Interviewer: Which surface does this nanobody cover on the flagellar brake protein YcgR?

Target sequence: MAELSTPSPASPAPLDGGRGDELEKFTLRGARQILQLLQDLITHRGLITAHTGGGHSFMTAVLKVDEERGRVVLDPSPDPQANRRALAAPRLTCVTQLDGIRIQFPLVGLGEGQDKGRPALFAPLPAEMLRLQRREFYRLQVPLAHELSCLLKAEDLARKPVEVSARVIDIGAGGVAVVVPTGAAEFVIGGTLPACRLALPDGEPIELDLEVRNLNRQTQRNGTEQLRVGLRFAALPRAADTRIQRYIFKTERALNAKARGGL

Starting nanobody: QVQLVESGGGMVQPGGSLRLSCAASGFTFSSYAMSWVRRAPGKGPEWVSTISPLGGSTSYADSVKGRFTISRDNAKNTLYLQMNSLKPEDTALYYCARDLDYWESGRFDIWGQGTQVTVSS

Co-folded model of the target and the binder:
């Protein structure tokens, strides 16, 4: 059987757990809300990407909710290895969309079984589900040609003030990710960087306060080390939010118009 | 416009094999369970087999278990039925059907025109 050779879109990645405080207000924990949202997924036939860890995922769907037994029934993968990874995983992170709203939920205690001779995967109902508007989860990958930068007002190793111009690699409604050379400044998770300046292409830089949310060291092929810094907008004025959303929308439209069939 | 178009039928001797195909268009194929249903001369419709939306779960009527294999290729929007060890009683018009509810018995809303399978010496 010949397979289609056209490229597939990348599966959506789960949201970073380090954003837990920001996401709490969008988290459903009521049993009735969870059941209704799962039923909406069934009714709309939502396709789900189930992440098993280690960069692995498989496509599934909620086939039904068994309210009496308190469990969800999932479509197994036709790939037995994907099923084995799912059953071995301590949890699945399920990601899907419903009418442009992103839905993310954990499943723990996944099991394999049959109902009336039909194989399926089973799990207890999730204890929580995230329900997010697109703007709350989307991160634009910033094109290199835009040379988007953020001037960070940070401290060096001697706790003296230092200004670092950092390249912005992604941007969303809640923050940015930047790269800086290792050692350019000291960053502490939870630390606040006041009065930073985000340079967008279409106007004056935006002054904003940033909070460090995550740090990842990266080594380039030439041995040069850099630091990826995840930064949350601590308090974002409405005018700044509007400019950021406009940049994201305009850039996304331009990227989509070029068609991604190139490299 | 939702369409299901079956092909691959024909005449075959007992013990032979055929592979049926069903080309789907006009809807998101991978969101639906799919079924094969057959109608023998002078009889009503008989459910043959069902496959889950992403293909991980299959089921068969007792009369065809071990001889028939349902499969799908969601990238090509195509449903298949591999029929082996064919018997004269398998002679029927075979329909591809869109199944609205994999678990709650077949509720079929869209059908193809059917493809004839004839098993005779």
């Amino acid at each position: 059987m010949a397979e289609l050779s056209t490229p597939s879109p990348a599966s959506p990645a789960p949201l970073d757990g380090g954003r837990g405080d920001e996401l709490e207000k969008f988290t459903l924990r009521g049993a009735r809300q969870i059941l209704q949202l799962l039923q909406d997924l069934i009714t709309h036939r939502g396709l789900i990407t189930a992440h098993t860890g280690g960069g692995h995922s498989f496509m599934t769907a909620v086939l039904k909710v068994d309210e009496e037994r308190g469990r969800v029934v999932l479509d197994p993968s036709p790939d037995p290895q994907a099923n084995r990874r799912a059953l071995a995983a301590p949890r699945l992170t399920c990601v899907t969309q419903l009418d442009g709203i992103r839905i993310q939920f954990p499943l723990v205690g996944l099991g394999e079984g049959q109902d009336k001779g039909r194989p399926a995967l089973f799990a207890p109902l999730p204890a929580e589900m995230l329900r997010l508007q697109r703007r709350e989860f989307y991160r634009l990958q910033v094109p290199l040609a835009h040379e988007l930068s953020c001037l960070l007002k940070a401290e060096d190793l001697a706790r003296k003030p230092v200004e670092v111009s950092a390249r912005v690699i992604d941007i969303g409604a809640g923050g940015v990710a930047v790269v800086v050379p290792t050692g350019a400044a000291e960053f502490v998770i939870g630390g606040t960087l006041p009065a930073c300046r985000l340079a967008l292409p279409d106007g004056e830089p935006i002054e904003l306060d940033l909070e460090v949310r995550n740090l990842n060291r990266q080594t380039q092929r030439n041995g040069t080390e850099q630091l990826r810094v995840g930064l949350r907008f601590a308090a974002l004025p409405r005018a700044a939010d509007t400019r950021i959303q406009r940049y994201i929308f305009k850039t996304e439209r331009a990227l989509n118009a070029k068609a991604r069939g190139g490299l | 416009q939702v369409q299901l178009v079956e092909s691959g039928g024909g005449m075959v001797q007992p013990g032979g094999s055929l592979r049926l195909s069903c080309a789907a268009s006009g809807f998101t194929f991978s969101s639906y369970a799919m079924s094969w249903v057959r109608r023998a001369p002078g009889k009503g419709p008989e459910w043959v087999s069902t496959i889950s939306p992403l293909g991980g779960s299959t089921s068969y009527a007792d009369s065809v278990k071990g001889r028939f294999t349902i499969s799908r290729d969601n990238a090509k929007n195509t449903l298949y039925l591999q029929m082996n060890s064919l018997k004269p009683e398998d002679t029927a018009l075979y329909y591809c059907a869109r199944d609205l509810d994999y678990w709650e018995s077949g509720r079929f809303d869209i059908w193809g025109q059917g493809t004839q399978v004839t098993v005779s010496s």

Designer: A patch of strands and loops, where hydrophobic L63 lies among charged R45, D75 and R118. Numbering runs sequentially along each chain, without an antibody scheme. Every structure and outcome here is a computed prediction, not a measurement.

Interviewer: The first trial is P53K+L54H+L100D. In CDR2, P53 touches target L63, and L54 meets target M59, T60 and D75. In CDR3, L100's backbone hydrogen-bonds to target R45. Improvement or liability?

Designer: A large predicted liability, with no reliable pose. Losing hydrophobic contacts may be responsible, but no replacement is isolated.

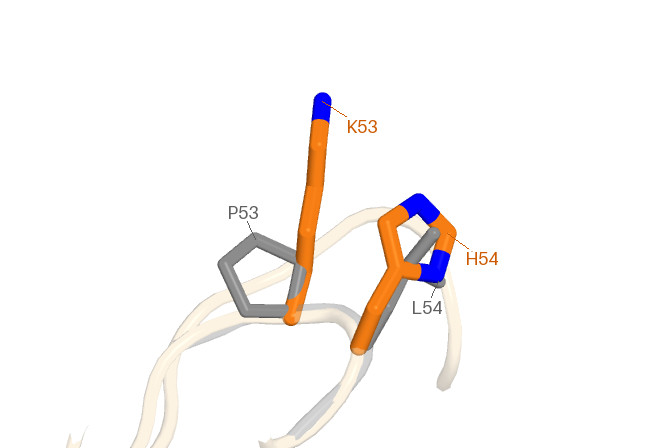
L54H and P53K, with the old binder overlaid on the new pose, old side chains gray, new ones orange, and no target residue (otherwise blue) near enough to draw. The close-ups each come from a single predicted structure, whose polar contacts are dashed; a bond that most other predictions lack is treated as absent in the text.

Interviewer: Back on the starting sequence, T50 grazes target R118, while R107 has no lasting contact. Is T50Y+R107T better, worse or a tie?

Designer: Worse, as modelled. Y50 rests against R118, but binder S59 stops packing there and W103 loses target L63 and V73. In this background, the ring may unsettle its neighbours.

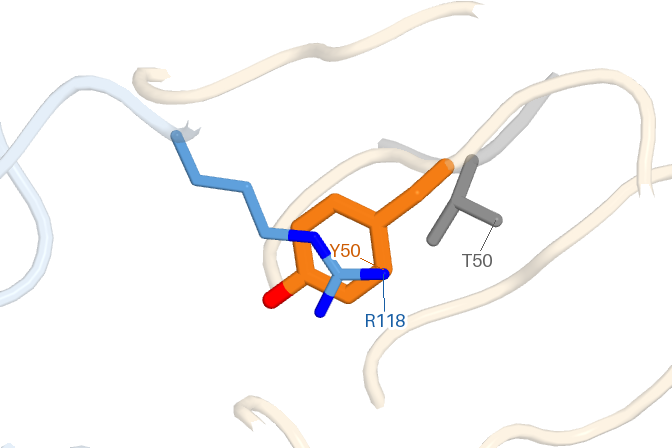
T50Y beside target R118.

Interviewer: Does R107T alone, at that noncontacting position, bind worse than the parent sequence, our best so far?

Designer: No, predicted binding is about the same, and it isn't retained. T107 finds no partner either, which points to T50Y for the previous loss.

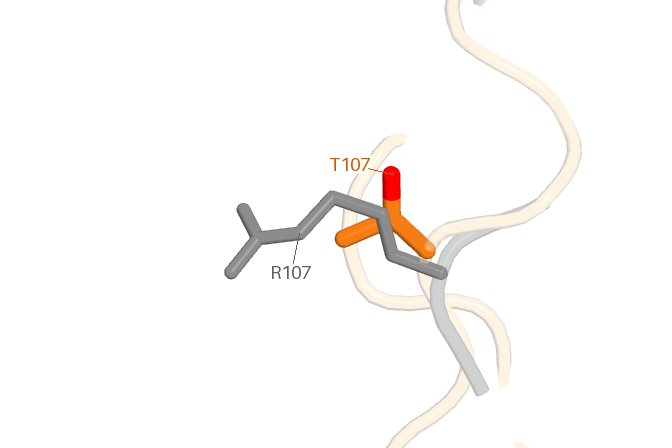
R107T, with no target residue close enough to draw.

Interviewer: L54R+S59A+L100E revisits the leucines contacting target M59, T60, D75 and R45, plus a serine hydrogen-bonded to target R118. Keep, cut or indifferent?

Designer: Cut; computed binding worsens sharply, and the pose is uncertain. Charges may suit those leucine sites poorly, though removing the serine hydroxyl could also matter.

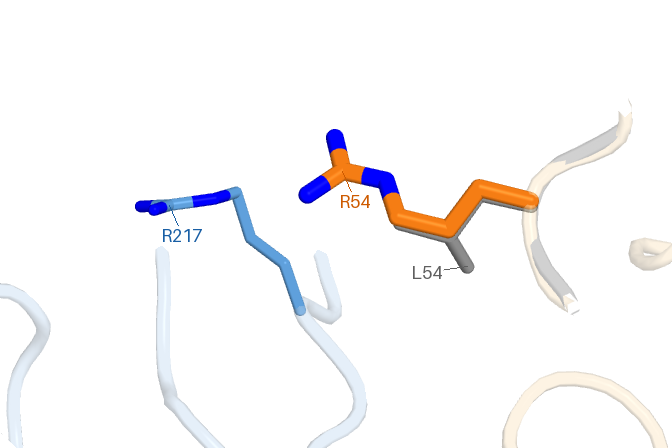
L54R and target R217, with the old binder overlaid on the new pose.

Interviewer: S31 in CDR1 touches target R45, T50 grazes target R118, and E104 has no stable partner. Does S31T+T50F+E104D help or hurt?

Designer: It helps predicted binding and becomes the parent sequence. T31 adds target L47, F50 lies against R118, and D104 forms a salt bridge with target K116. Binder Y102 trades R118 for target R45 and L63, while W103 gains a hydrogen bond to target D115. Packing and charge pairing may both contribute.

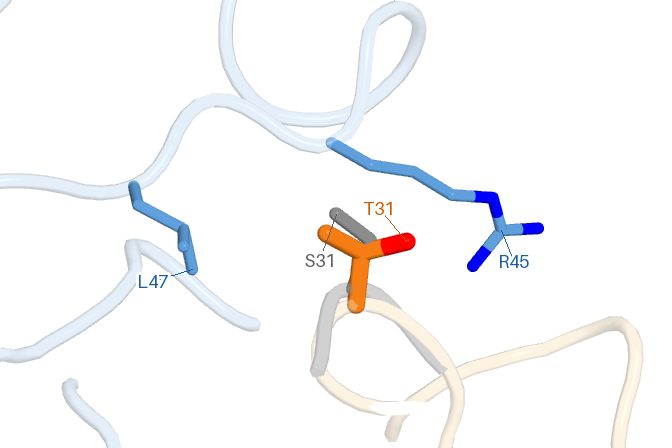
S31T with target R45 and L47.

Interviewer: Now F50 and S59 contact target R118, and S52 hydrogen-bonds to target D75. How would you tag F50Y+S52A+S59D?

Designer: Far worse in the prediction, without a dependable pose. Alanine cannot supply serine's side-chain hydrogen bond, one possible cause.

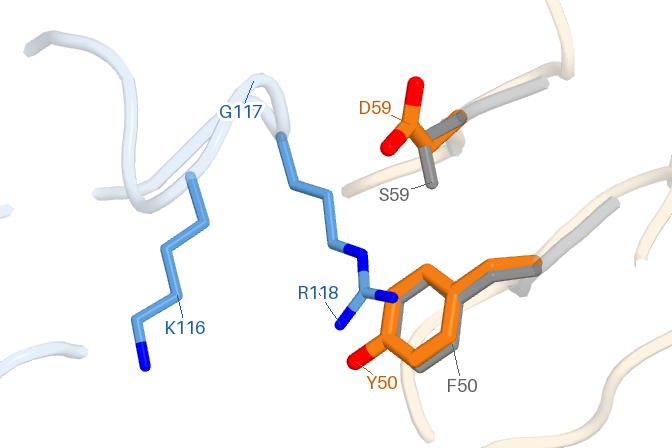
S59D and F50Y with target K116, G117 and R118.

Interviewer: F50Y+L100Q changes the ring against target R118 and the residue whose backbone holds target R45. Is that a weaker binder?

Designer: No, it is expected to bind similarly, so the parent sequence stays. Y50 keeps the packing and Q100 hydrogen-bonds to R45. Other hydrogen bonds appear, but binder S59 loses its bond to R118, so gains and losses may cancel.

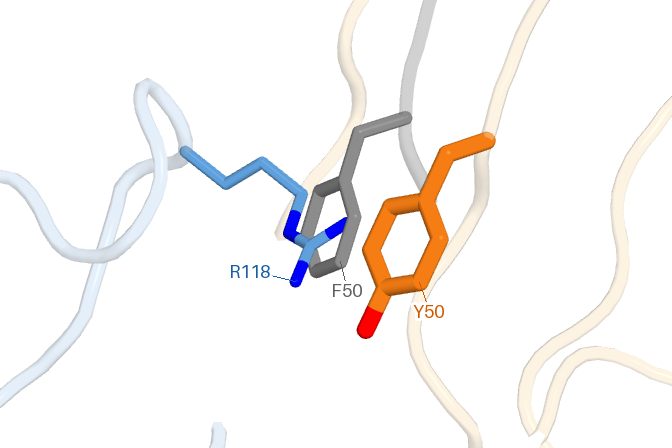
F50Y beside target R118.

Interviewer: S30 skims target L47, and F50 still leans on target R118. Your call on S30R+F50Y?

Designer: Indifferent; modelled binding is flat, and neither is adopted. R30 packs against L47 and Y50 against R118. Binder D101 gains a salt bridge to R118, perhaps offset by lost hydrogen bonds and binder R107's nearby positive charge.

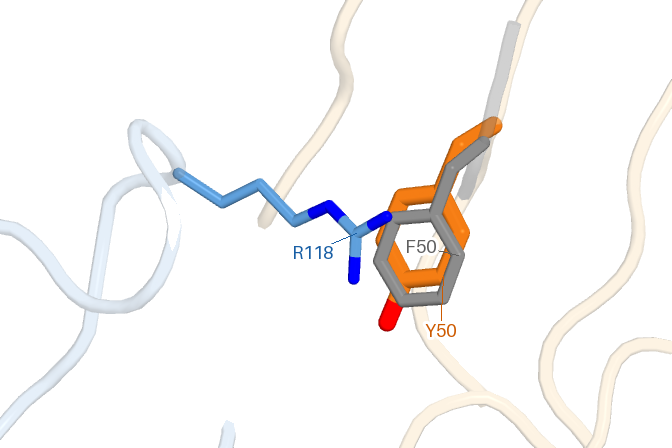
F50Y with target R118.

Interviewer: T31 touches target R45 and L47, F50 meets target R118, G55 brushes target D75 and P78, and S57 hydrogen-bonds to target P119's backbone. Is T31W+F50Q+G55V+S57M an asset or a liability?

Designer: A severe predicted liability, leaving no trustworthy pose. Added bulk or the missing serine hydroxyl could explain it, but I can't separate them.

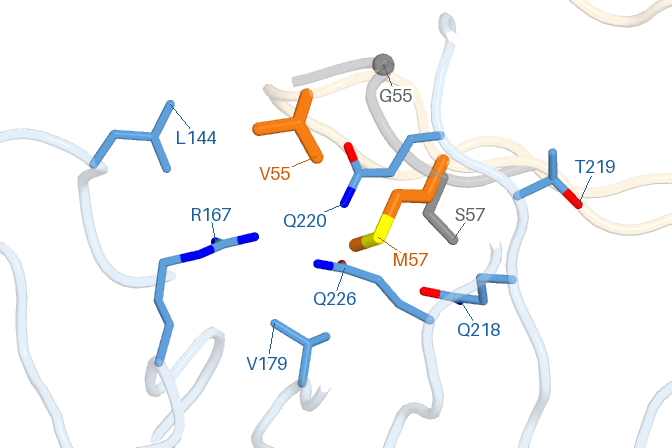
S57M and G55V, with the old binder overlaid on the new pose, among target residues including L144, R167 and V179.

Interviewer: T28 lacks a steady partner, F50 and S59 contact target R118, and Y102 touches target R45 and L63. Better, worse or tie for T28D+F50Y+S59D+Y102L?

Designer: Better by prediction, making it the parent sequence. Y50 packs against R118, D59 forms a salt bridge with it, and L102 meets target I42 and L63. D28 stays free, while binder G56's backbone bonds to target D75. Charge pairing and hydrophobic fit plausibly help. Since F50Y and S59D are tolerated here, S52A looks more suspect in the earlier loss.

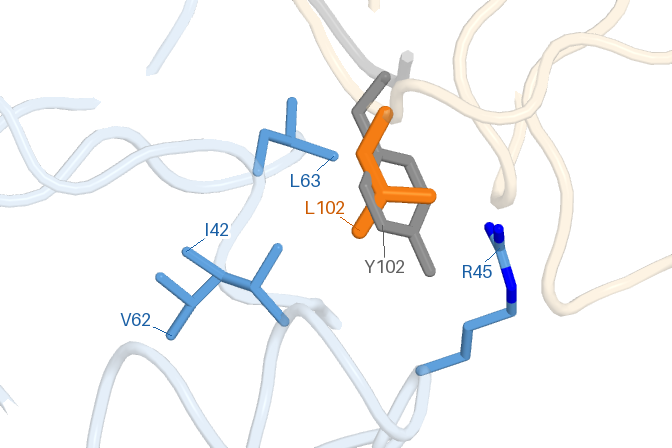
Y102L with target I42, R45, V62 and L63.

Interviewer: Neither D28 nor A33 consistently touches the target. Does D28T+A33S bind worse than the parent sequence?

Designer: Yes, predicted binding is far worse, with no convincing pose. The contacts don't explain why.

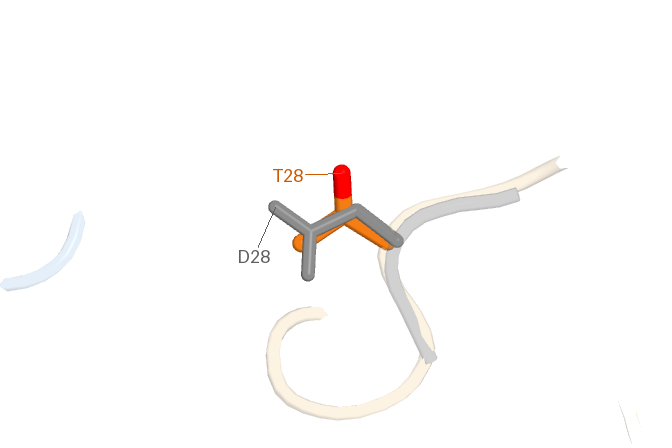
D28T, with no target residue within drawing range.

Interviewer: At those same noncontacting positions, do we keep or cut D28T+A33Q?

Designer: Cut; computed binding worsens. Neither new residue holds the target, yet binder G56 loses its bond to target D75, L102 leaves target I42, and D104 loses a salt bridge to target K64. The effect seems indirect.

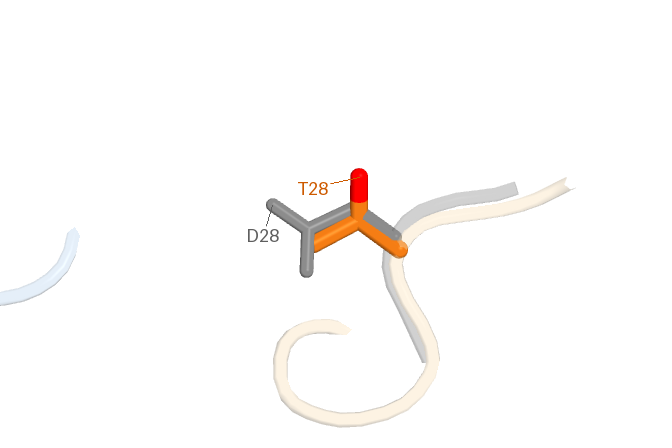
D28T, again with no target residue near enough to show.

Interviewer: S30 skims target L47, and T58 skims target P119. Does S30R+T58K improve binding or harm it?

Designer: It improves predicted binding, and both carry forward. R30 lies against L47, K58 still only brushes P119, and binder D104 no longer sits near like-charged target D115. Arginine's long chain may add useful packing, although S30R with F50Y only tied.

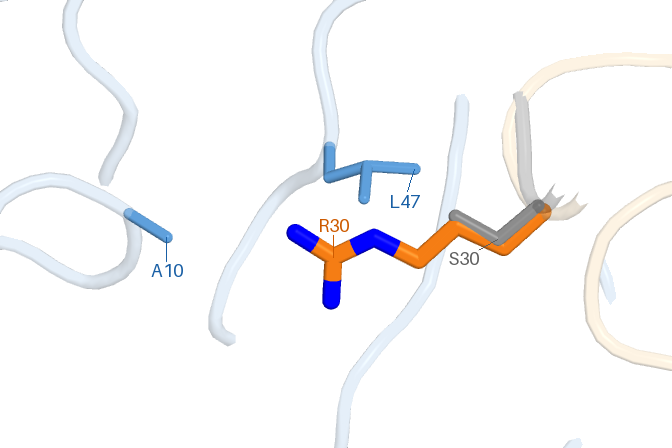
S30R with target A10 and L47.

Interviewer: With D28 free, R30 on target L47 and K58 brushing target P119, what tag does D28T+R30S+K58I get?

Designer: Worse, as modelled. T28 reaches target E3, but S30 only grazes L47, and I58 remains marginal at P119. Lost packing may matter, though every variant containing D28T does worse.

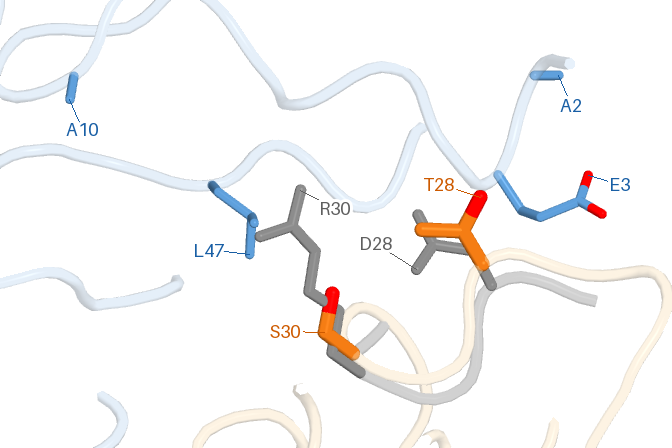
R30S and D28T with target A2, E3, A10 and L47.

Interviewer: Which design is best overall?

Designer: The one carrying T28D+S30R+S31T+T50Y+T58K+S59D+Y102L+E104D, predicted to bind far better than the start, with a confidently modelled interface.

Final sequence: QVQLVESGGGMVQPGGSLRLSCAASGFDFRTYAMSWVRRAPGKGPEWVSYISPLGGSKDYADSVKGRFTISRDNAKNTLYLQMNSLKPEDTALYYCARDLDLWDSGRFDIWGQGTQVTVSS

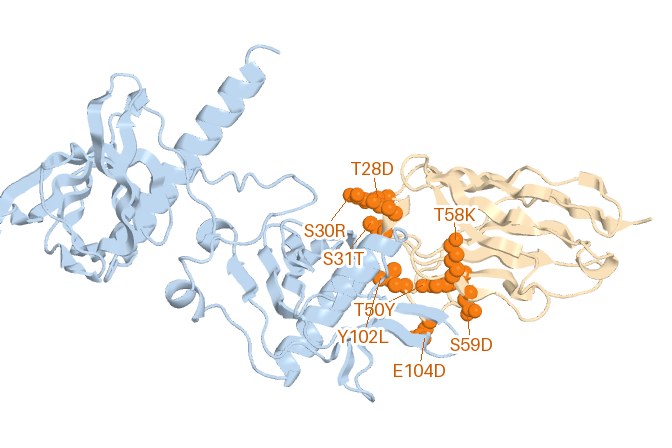
The final complex, target pale blue and binder pale orange, with side chains that differ from the start as orange spheres.

Interviewer: So what does this target want?

Designer: The predictions favor an aromatic at binder position 50 and an acid at 59 around target R118, although both depend on context. They favor hydrophobic P53, L102 and W103 around target L63, with L54 against target L47, M59 and T60. W103 reaches widely, but is never varied.

Small S52 and G56 supply hydrogen bonds to target D75, as S57 does to target P119. R30, T31, Y32 and L100's backbone cover the target's R45 and L47 region, while acidic D104 pairs with target K64.

They disfavor combinations that put charges at 53, 54 or 100, remove the hydroxyl at 52 or 57, or replace D28 while enlarging A33. Those warnings come from grouped replacements, so individual blame remains uncertain.